How can a small helical protein grip a surface made largely of loops, where exposed backbone and charged side chains lie among a few nonpolar patches? Polar groups that give up water need new partners, while nonpolar ones need a close fit. This is the problem posed by the target, a MOSC domain-containing protein from Campylobacterota.

Target sequence: MSIKARVLSLFISVNDENKRVQKEKLELDVNGVVDDKFYAKNPNRLILITSTDAYSMAKDSGIELEYGSLGENILIDNNINDLTIGSQFKIGDLVFEITQNCTLCKGLSNIDPKLPDILKYDRGIFAKAVGNGLVKTDDSVII

Starting minibinder: QPLSAFSPAEQERGRAMFREYVKVNRTNRAGGRRIERRLRRMLGDEAYHDIYAEFEAAMEDEP

In silico complex, binder last:
């Protein structure tokens, strides 16, 4: 097992405007992120994980985004997009399973009309937690 | 060319291909990439982005 990334930032969405709230830790269970608007909503889209690569690609195209604005719950400093659906990995002591790729994300065109094209392969991935636990800033992503 | 410049049949075919792209890409990035590339060759980037915006606007409230 090797450390592939570290958790940089953690977020939840609240209210109808999908307000982004940064957290120092997330409580997770098999239904997703506790207190997140999307908790228990769609079993294949419970936890969105995005890497800094998405933000770097936007910046390379002249689009500066604050972390959290791509809708991620967990921002990591190295991407894990080469993992296949059903693959398992750990963040801290909690096991996760990849459930689907993030292909269509609401609101990207509103930020910038070029953004959907820029991020078409690097928007992120969805995962589910296998069990209950915490994820904290600076936790290691272990594969 | 914008999507509106294509015939109704071409517009519907483009939407069907985009729907397939989204479905396939959920679990198969290479397959999804092939469909998306084919769709862009058929309609061009402008019409592709028109379809993308249409589907994005119709999304339920999801991450």
């Amino acid at each position: 097992m090797s450390i592939k990334a570290r958790v940089l930032s953690l977020f939840i969405s609240v209210n109808d405007e999908n307000k982004r709230v940064q957290k120092e830790k997330l409580e997770l269970d098999v239904n997703g992120v506790v207190d997140d608007k999307f908790y228990a909503k769609n079993p294949n889209r419970l936890i969105l994980i995005t890497s800094t690569d998405a933000y770097s690609m936007a910046k390379d195209s002249g689009i500066e985004l604050e972390y959290g604005s791509l809708g991620e719950n967990i921002l990591i400093d190295n991407n894990i997009n080469d993992l296949t659906i059903g693959s398992q990995f750990k963040i801290g002591d909690l096991v996760f399973e990849i459930t689907q790729n993030c292909t269509l994300c609401k609101g990207l065109s509103n930020i910038d009309p070029k953004l959907p094209d820029i991020l078409k392969y690097d928007r992120g991935i969805f995962a589910k937690a296998v069990g209950n636990g915490l994820v904290k800033t600076d936790d290691s992503v272990i594969i | 060319q914008p999507l509106s410049a294509f015939s109704p049949a071409e517009q519907e075919r483009g939407r069907a291909m985009f729907r397939e792209y989204v479905k396939v890409n959920r679990t198969n990035r290479a397959g999804g990439r092939r469909i998306e590339r084919r769709l862009r060759r058929m309609l061009g980037d402008e019409a592709y982005h028109d379809i993308y915006a249409e589907f994005e606007a119709a999304m339920e409230d999801e991450p």

All structures and changes in binding here are computed, not measured. Each candidate is made from the best design so far, called the template. The binder has 63 residues, so higher numbers belong to the target; lower-numbered target residues are identified as such.

## Candidate 1: N25D

In the binder's first helix, N25 rests against and hydrogen-bonds to target T103, while its backbone bonds to N101. What consequence does N25D have for binding?

Predicted binding becomes stronger, and this candidate becomes the template. D25 keeps the same contacts, so they do not explain the gain.

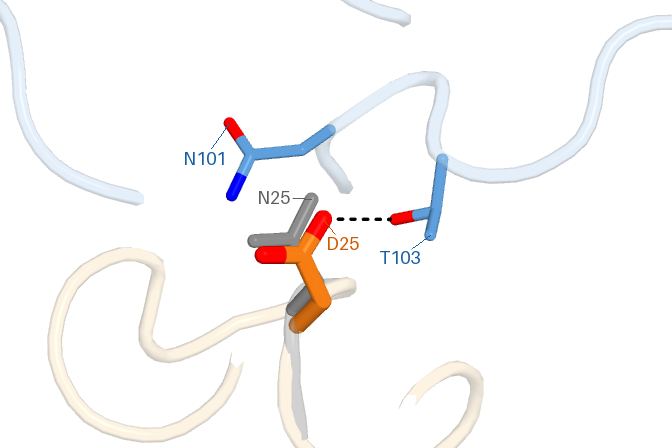
N25D beside target N101 and T103, with the old side chain gray, the new one orange and target residues blue. In every panel, a dashed line is a polar contact in that particular model; the text counts only contacts that most of the models share.

## Candidate 2: E56Y/D61N

E56, in helix 3, hydrogen-bonds to the backbone of G107, L108 and S109 and to the S109 side chain. Loop residue D61 bonds to target N18 and forms a salt bridge with target K37. Does E56Y/D61N gain or lose affinity?

It loses a great deal of predicted affinity, and the binder cannot be placed reliably. Tyrosine probably cannot replace a carboxylate nested against backbone amides, though the two edits are not separated here.

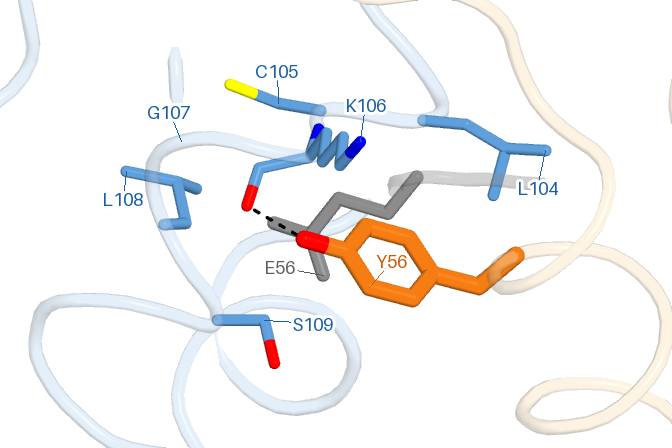
E56Y beside target residues L104 through S109.

## Candidate 3: E60D

E60, in the binder's closing loop, only grazes K106. Does the binder attach better after E60D?

No, it is predicted to attach about as before, and the template stays. D60 finds no lasting partner, suggesting that little depends on this side chain.

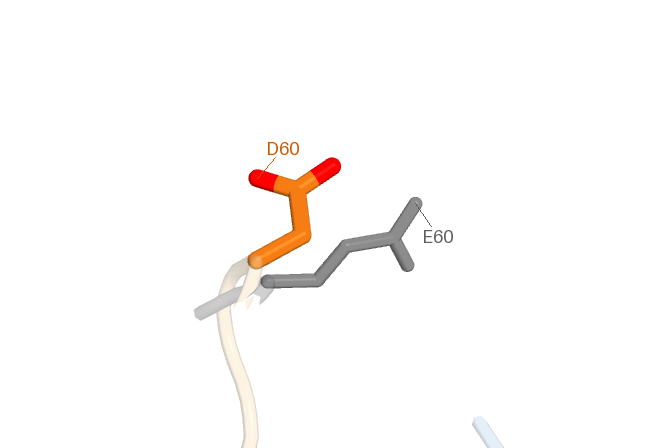
E60D, with no target residue near enough to draw.

## Candidate 4: D25A

D25 lies against T103 and hydrogen-bonds to it. What does D25A do to binding?

Predicted binding is essentially unchanged, and D25 stays. Alanine loses the bond to T103 but keeps the packing and the backbone bond to N101, so the side-chain bond seems dispensable.

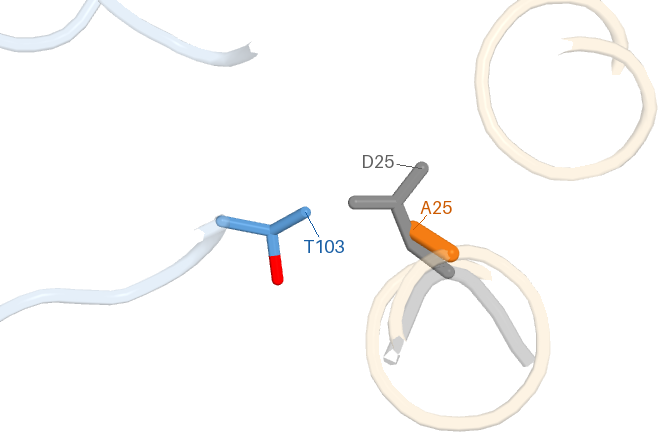
D25A next to target T103.

## Candidate 5: E36A

In helix 2, E36 sits near the similarly charged D117. Does E36A gain or lose affinity?

Neither; computed affinity is conserved, and the edit is dropped. A36 has no steady contact. Any relief from repulsion may be small, or offset by hydrogen bonds lost elsewhere, from H49 to D117 and Y52 to R123.

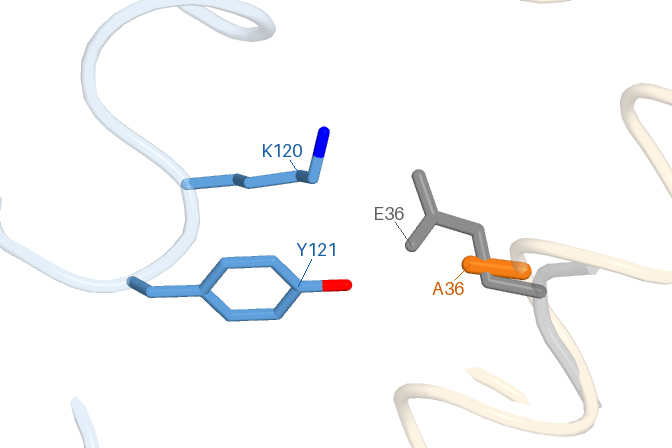
E36A with target K120 and Y121.

## Candidate 6: E36K/R40L/D61N

E36 lies near D117, while its helix neighbor R40 forms a salt bridge with D117 close to the positive K120. D61 engages target N18 and K37. Does E36K/R40L/D61N make the binder attach better?

No, modelled attachment is about as before, and the template stands. K36 takes over the salt bridge, perhaps compensating as L40 loses contact. N61 only brushes target F38 and K41, and this apparent tolerance points to E56Y as the likelier problem in candidate 2.

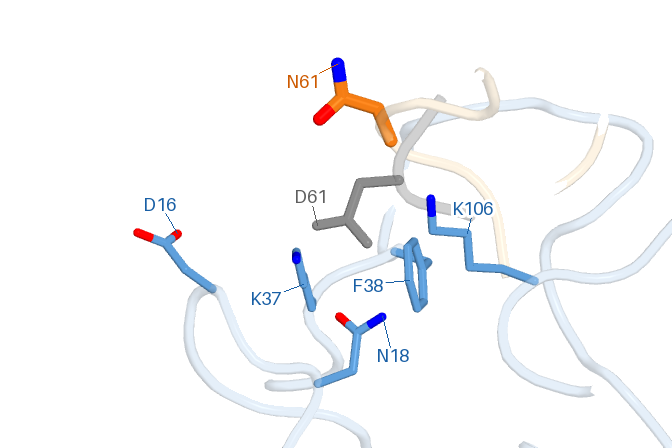
D61N among target D16, N18, K37, F38 and K106.

## Candidate 7: R29Y

R29, in helix 2, leans on N101. How does R29Y affect binding?

Predicted binding becomes weaker, so R29 stays. No dependable arrangement of the complex emerges; a rigid ring may fit poorly where flexible arginine lay.

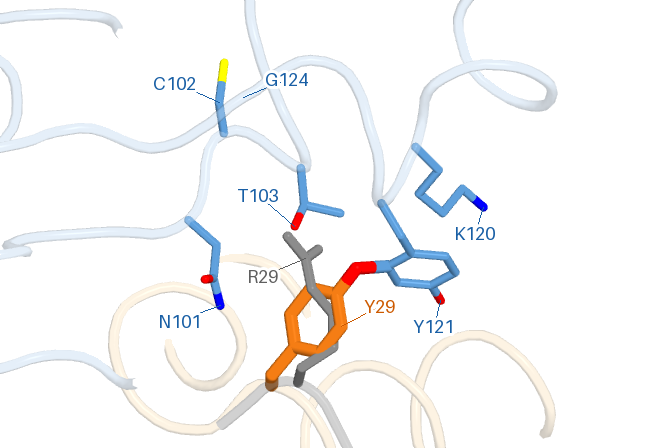
R29Y near target N101, T103, K120 and Y121.

## Candidate 8: R29M

Methionine offers a flexible, uncharged replacement for the same arginine against N101. Does R29M gain or lose affinity?

It loses predicted affinity and is set aside. M29 makes only glancing contact with N81 and N101. Both replacements suggest that this polar patch prefers arginine's reach and charged tip.

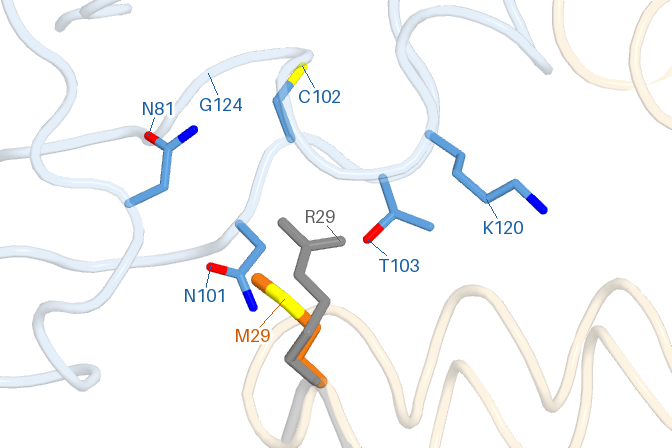
R29M near target N81, N101, T103 and K120.

## Candidate 9: Y52M/M59A

Y52, in helix 3, touches L104, P116 and R123 and hydrogen-bonds to R123. Loop residue M59 covers L104, C105 and K106. Is attachment better after Y52M/M59A?

No, it is expected to be much the same, and neither edit is kept. M52 meets P116 and D117, while A59 retains only K106. New contacts between R29 and Y121 may offset the losses.

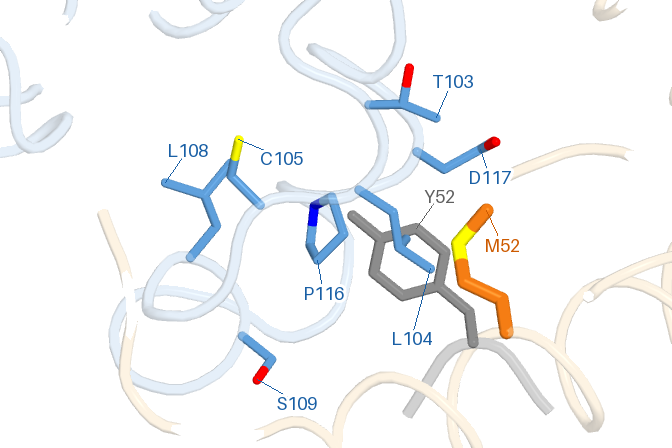
Y52M with target residues including L104, P116 and D117.

## Candidate 10: R33M/H49I

R33, in helix 2, rests on Y121. H49, in helix 3, touches and hydrogen-bonds to D117. What consequence does R33M/H49I have for binding?

Predicted binding becomes much stronger, and both edits enter the template. M33 stays on Y121, and I49 settles against P113 and K114. Elsewhere R29 gains contacts with Y121, and Y21 replaces Y52 in bonding to R123. Nonpolar side chains plausibly suit these target rings and lysine's carbon chain, but neither edit can be credited alone.

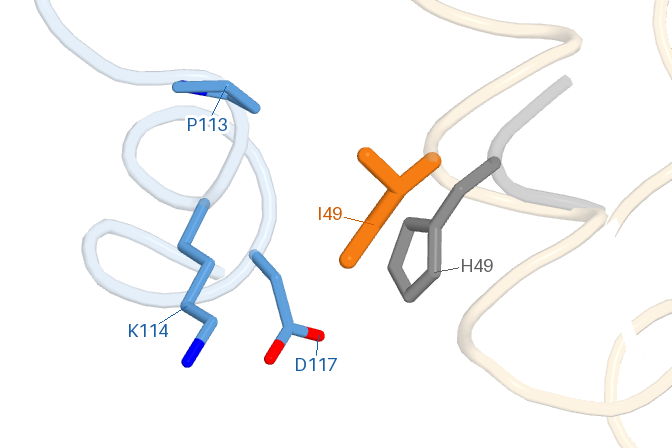
H49I beside target P113, K114 and D117.

## Candidate 11: E60D

In the updated template, E60 has no steady target partner. Does E60D gain or lose affinity here?

Neither; predicted affinity is conserved, and E60 remains. D60 just skims K106, again suggesting a peripheral position.

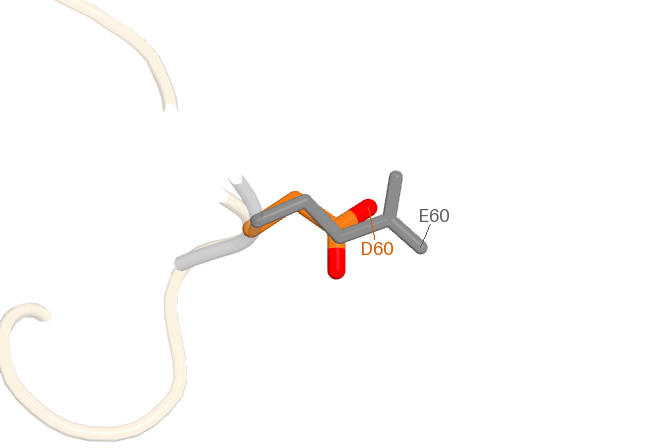
E60D, with no target residue within drawing range.

## Candidate 12: Y52F

Y52 now hydrogen-bonds to the backbone of T103 and C105 while lying against L104, P116 and R123. Does the binder attach better after Y52F?

No, it is predicted to attach less well, so Y52 stays. F52 still contacts L104 and P116, along with T103, D117 and K120, but lacks the hydroxyl for those backbone bonds. Methionine may have been tolerated in candidate 9 because that template had no such bonds to lose.

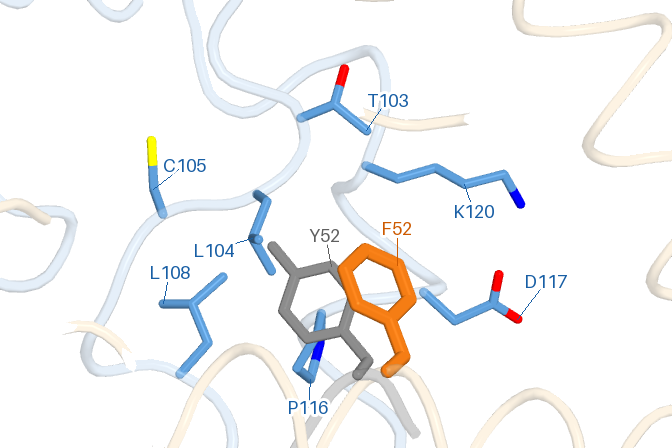
Y52F with target residues including T103, L104, C105 and P116.

## Candidate 13: Y21F/Y52M/E56W

Y21, in helix 1, touches T103 and bonds to R123. Y52 bonds to the backbone of T103 and C105, and E56 grips the loop from C105 to S109. What does Y21F/Y52M/E56W do to binding?

Computed binding becomes weaker, and the template is retained. F21 lies against T103 and Y121, M52 against P116 and D117, and W56 against L104 and P116. All three positions lose their hydrogen bonds, which nonpolar contact apparently cannot replace, though each edit's share is unknown.

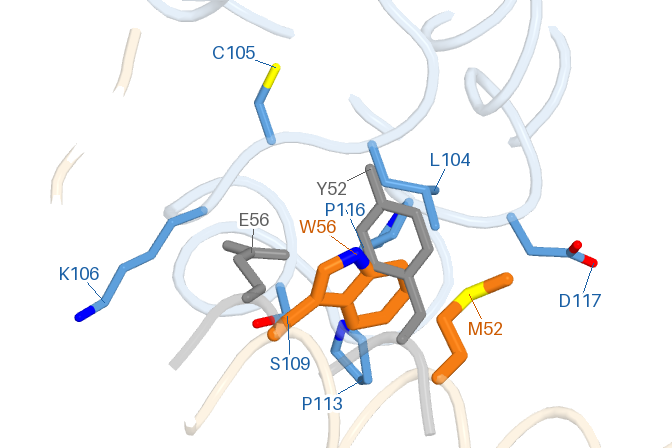
E56W and Y52M near target L104, S109, P116 and D117.

## Candidate 14: R26Y

R26, in helix 1, touches and hydrogen-bonds to Q100, pairs backbone to backbone with N101, and sits near the like-charged target R45. Does R26Y gain or lose affinity?

It suffers a large loss of predicted affinity, and the template is unchanged. The model finds no trustworthy placement, so contacts cannot explain the result.

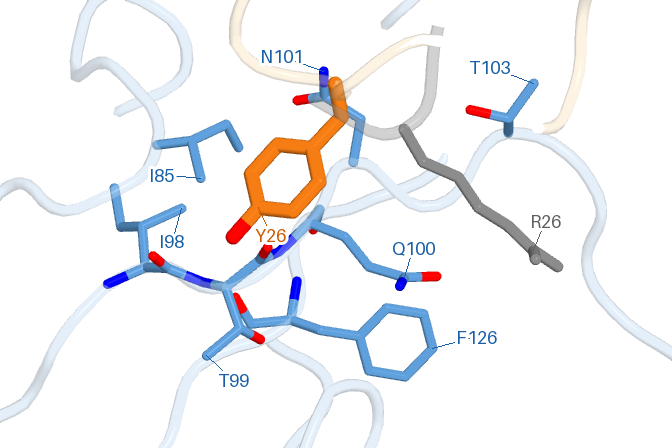
R26Y laid onto the template's pose, near target I85, Q100, N101 and F126.

## Candidate 15: R26Y/T27V/E60D

R26 engages Q100 and N101, its neighbor T27 rests on I85, and E60 has no stable contact. Does the binder attach better after R26Y/T27V/E60D?

Yes, it is predicted to attach better, and all three edits join the template. Y26 lies across Q100, T103 and L104 and keeps the backbone pairing with N101. V27 stays on I85, and D60 grazes K106. Since R26Y alone was harmful and E60D neutral, valine's nonpolar match to I85 may help seat the tyrosine, but T27V is not tested alone.

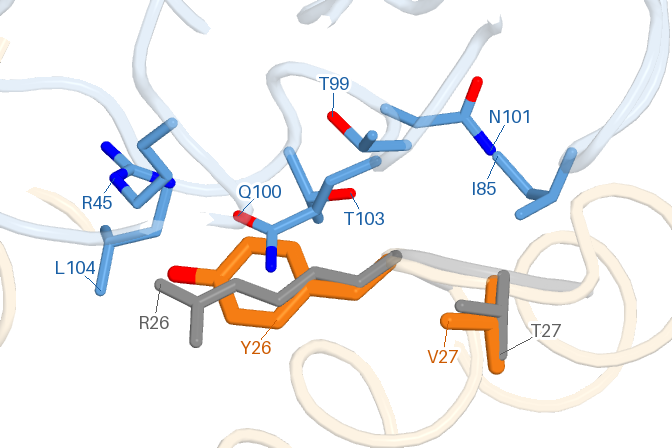
R26Y and T27V near target I85, Q100, N101, T103 and L104.

## Candidate 16: R38E/Y52F/A58Q

R38 in helix 2 and A58 in helix 3 lack steady target contacts, whereas Y52 bonds to the backbone of T103 and C105. What consequence does R38E/Y52F/A58Q have for binding?

Predicted binding becomes weaker, and the edits are dropped. E38 and Q58 find no partners, while F52 touches L104 and P116 without the backbone bonds. As in candidate 12, the missing hydroxyl is the likely cause.

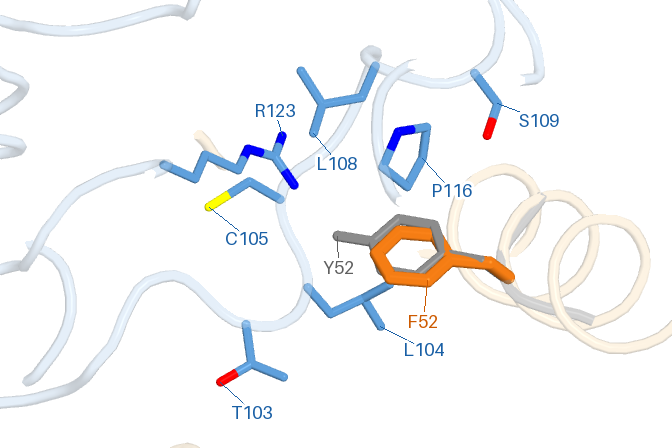
Y52F near target T103, L104, C105, P116 and R123.

## What the target wants

The best design is candidate 15, which carries N25D/R26Y/T27V/R33M/H49I/E60D. It is predicted to bind far better than the start, with a confidently modelled interface.

Final sequence: QPLSAFSPAEQERGRAMFREYVKVDYVNRAGGMRIERRLRRMLGDEAYIDIYAEFEAAMDDEP

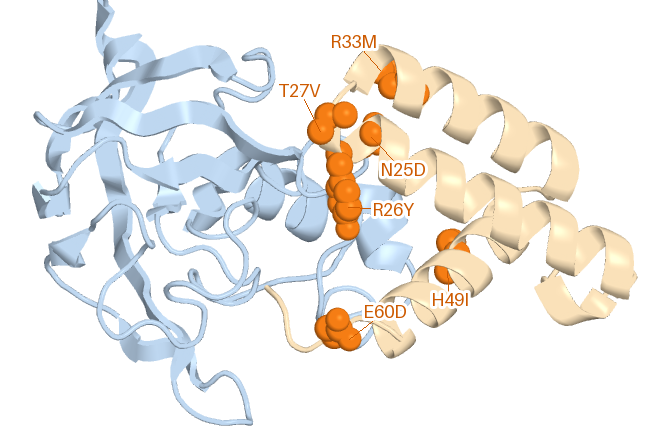
The final complex, with the target pale blue, the binder pale orange and side chains that differ from the start as orange spheres.

The predictions favor polar partners for the target's exposed loop backbone: glutamate at binder position 56 for G107 through S109, and tyrosine at 52 for T103 and C105. They also favor arginine at 29, which reaches N101 and the backbone of Y121.

Around these anchors, they favor nonpolar contact. M33 on Y121 and I49 against P113 and K114 are supported as a pair, and Y26 only in the company of V27 and D60. Binder F18, V22, F55 and M59 surround L104, although no candidate tests them individually. Positions 25, 36, 40 and 59 through 61 appear more forgiving.

The predictions argue against removing the Y52 hydroxyl once it reaches the target backbone, replacing R29 with tyrosine or methionine, or introducing Y26 alone. Aromatic residues at 56 also look unfavorable, though they appear only alongside other edits.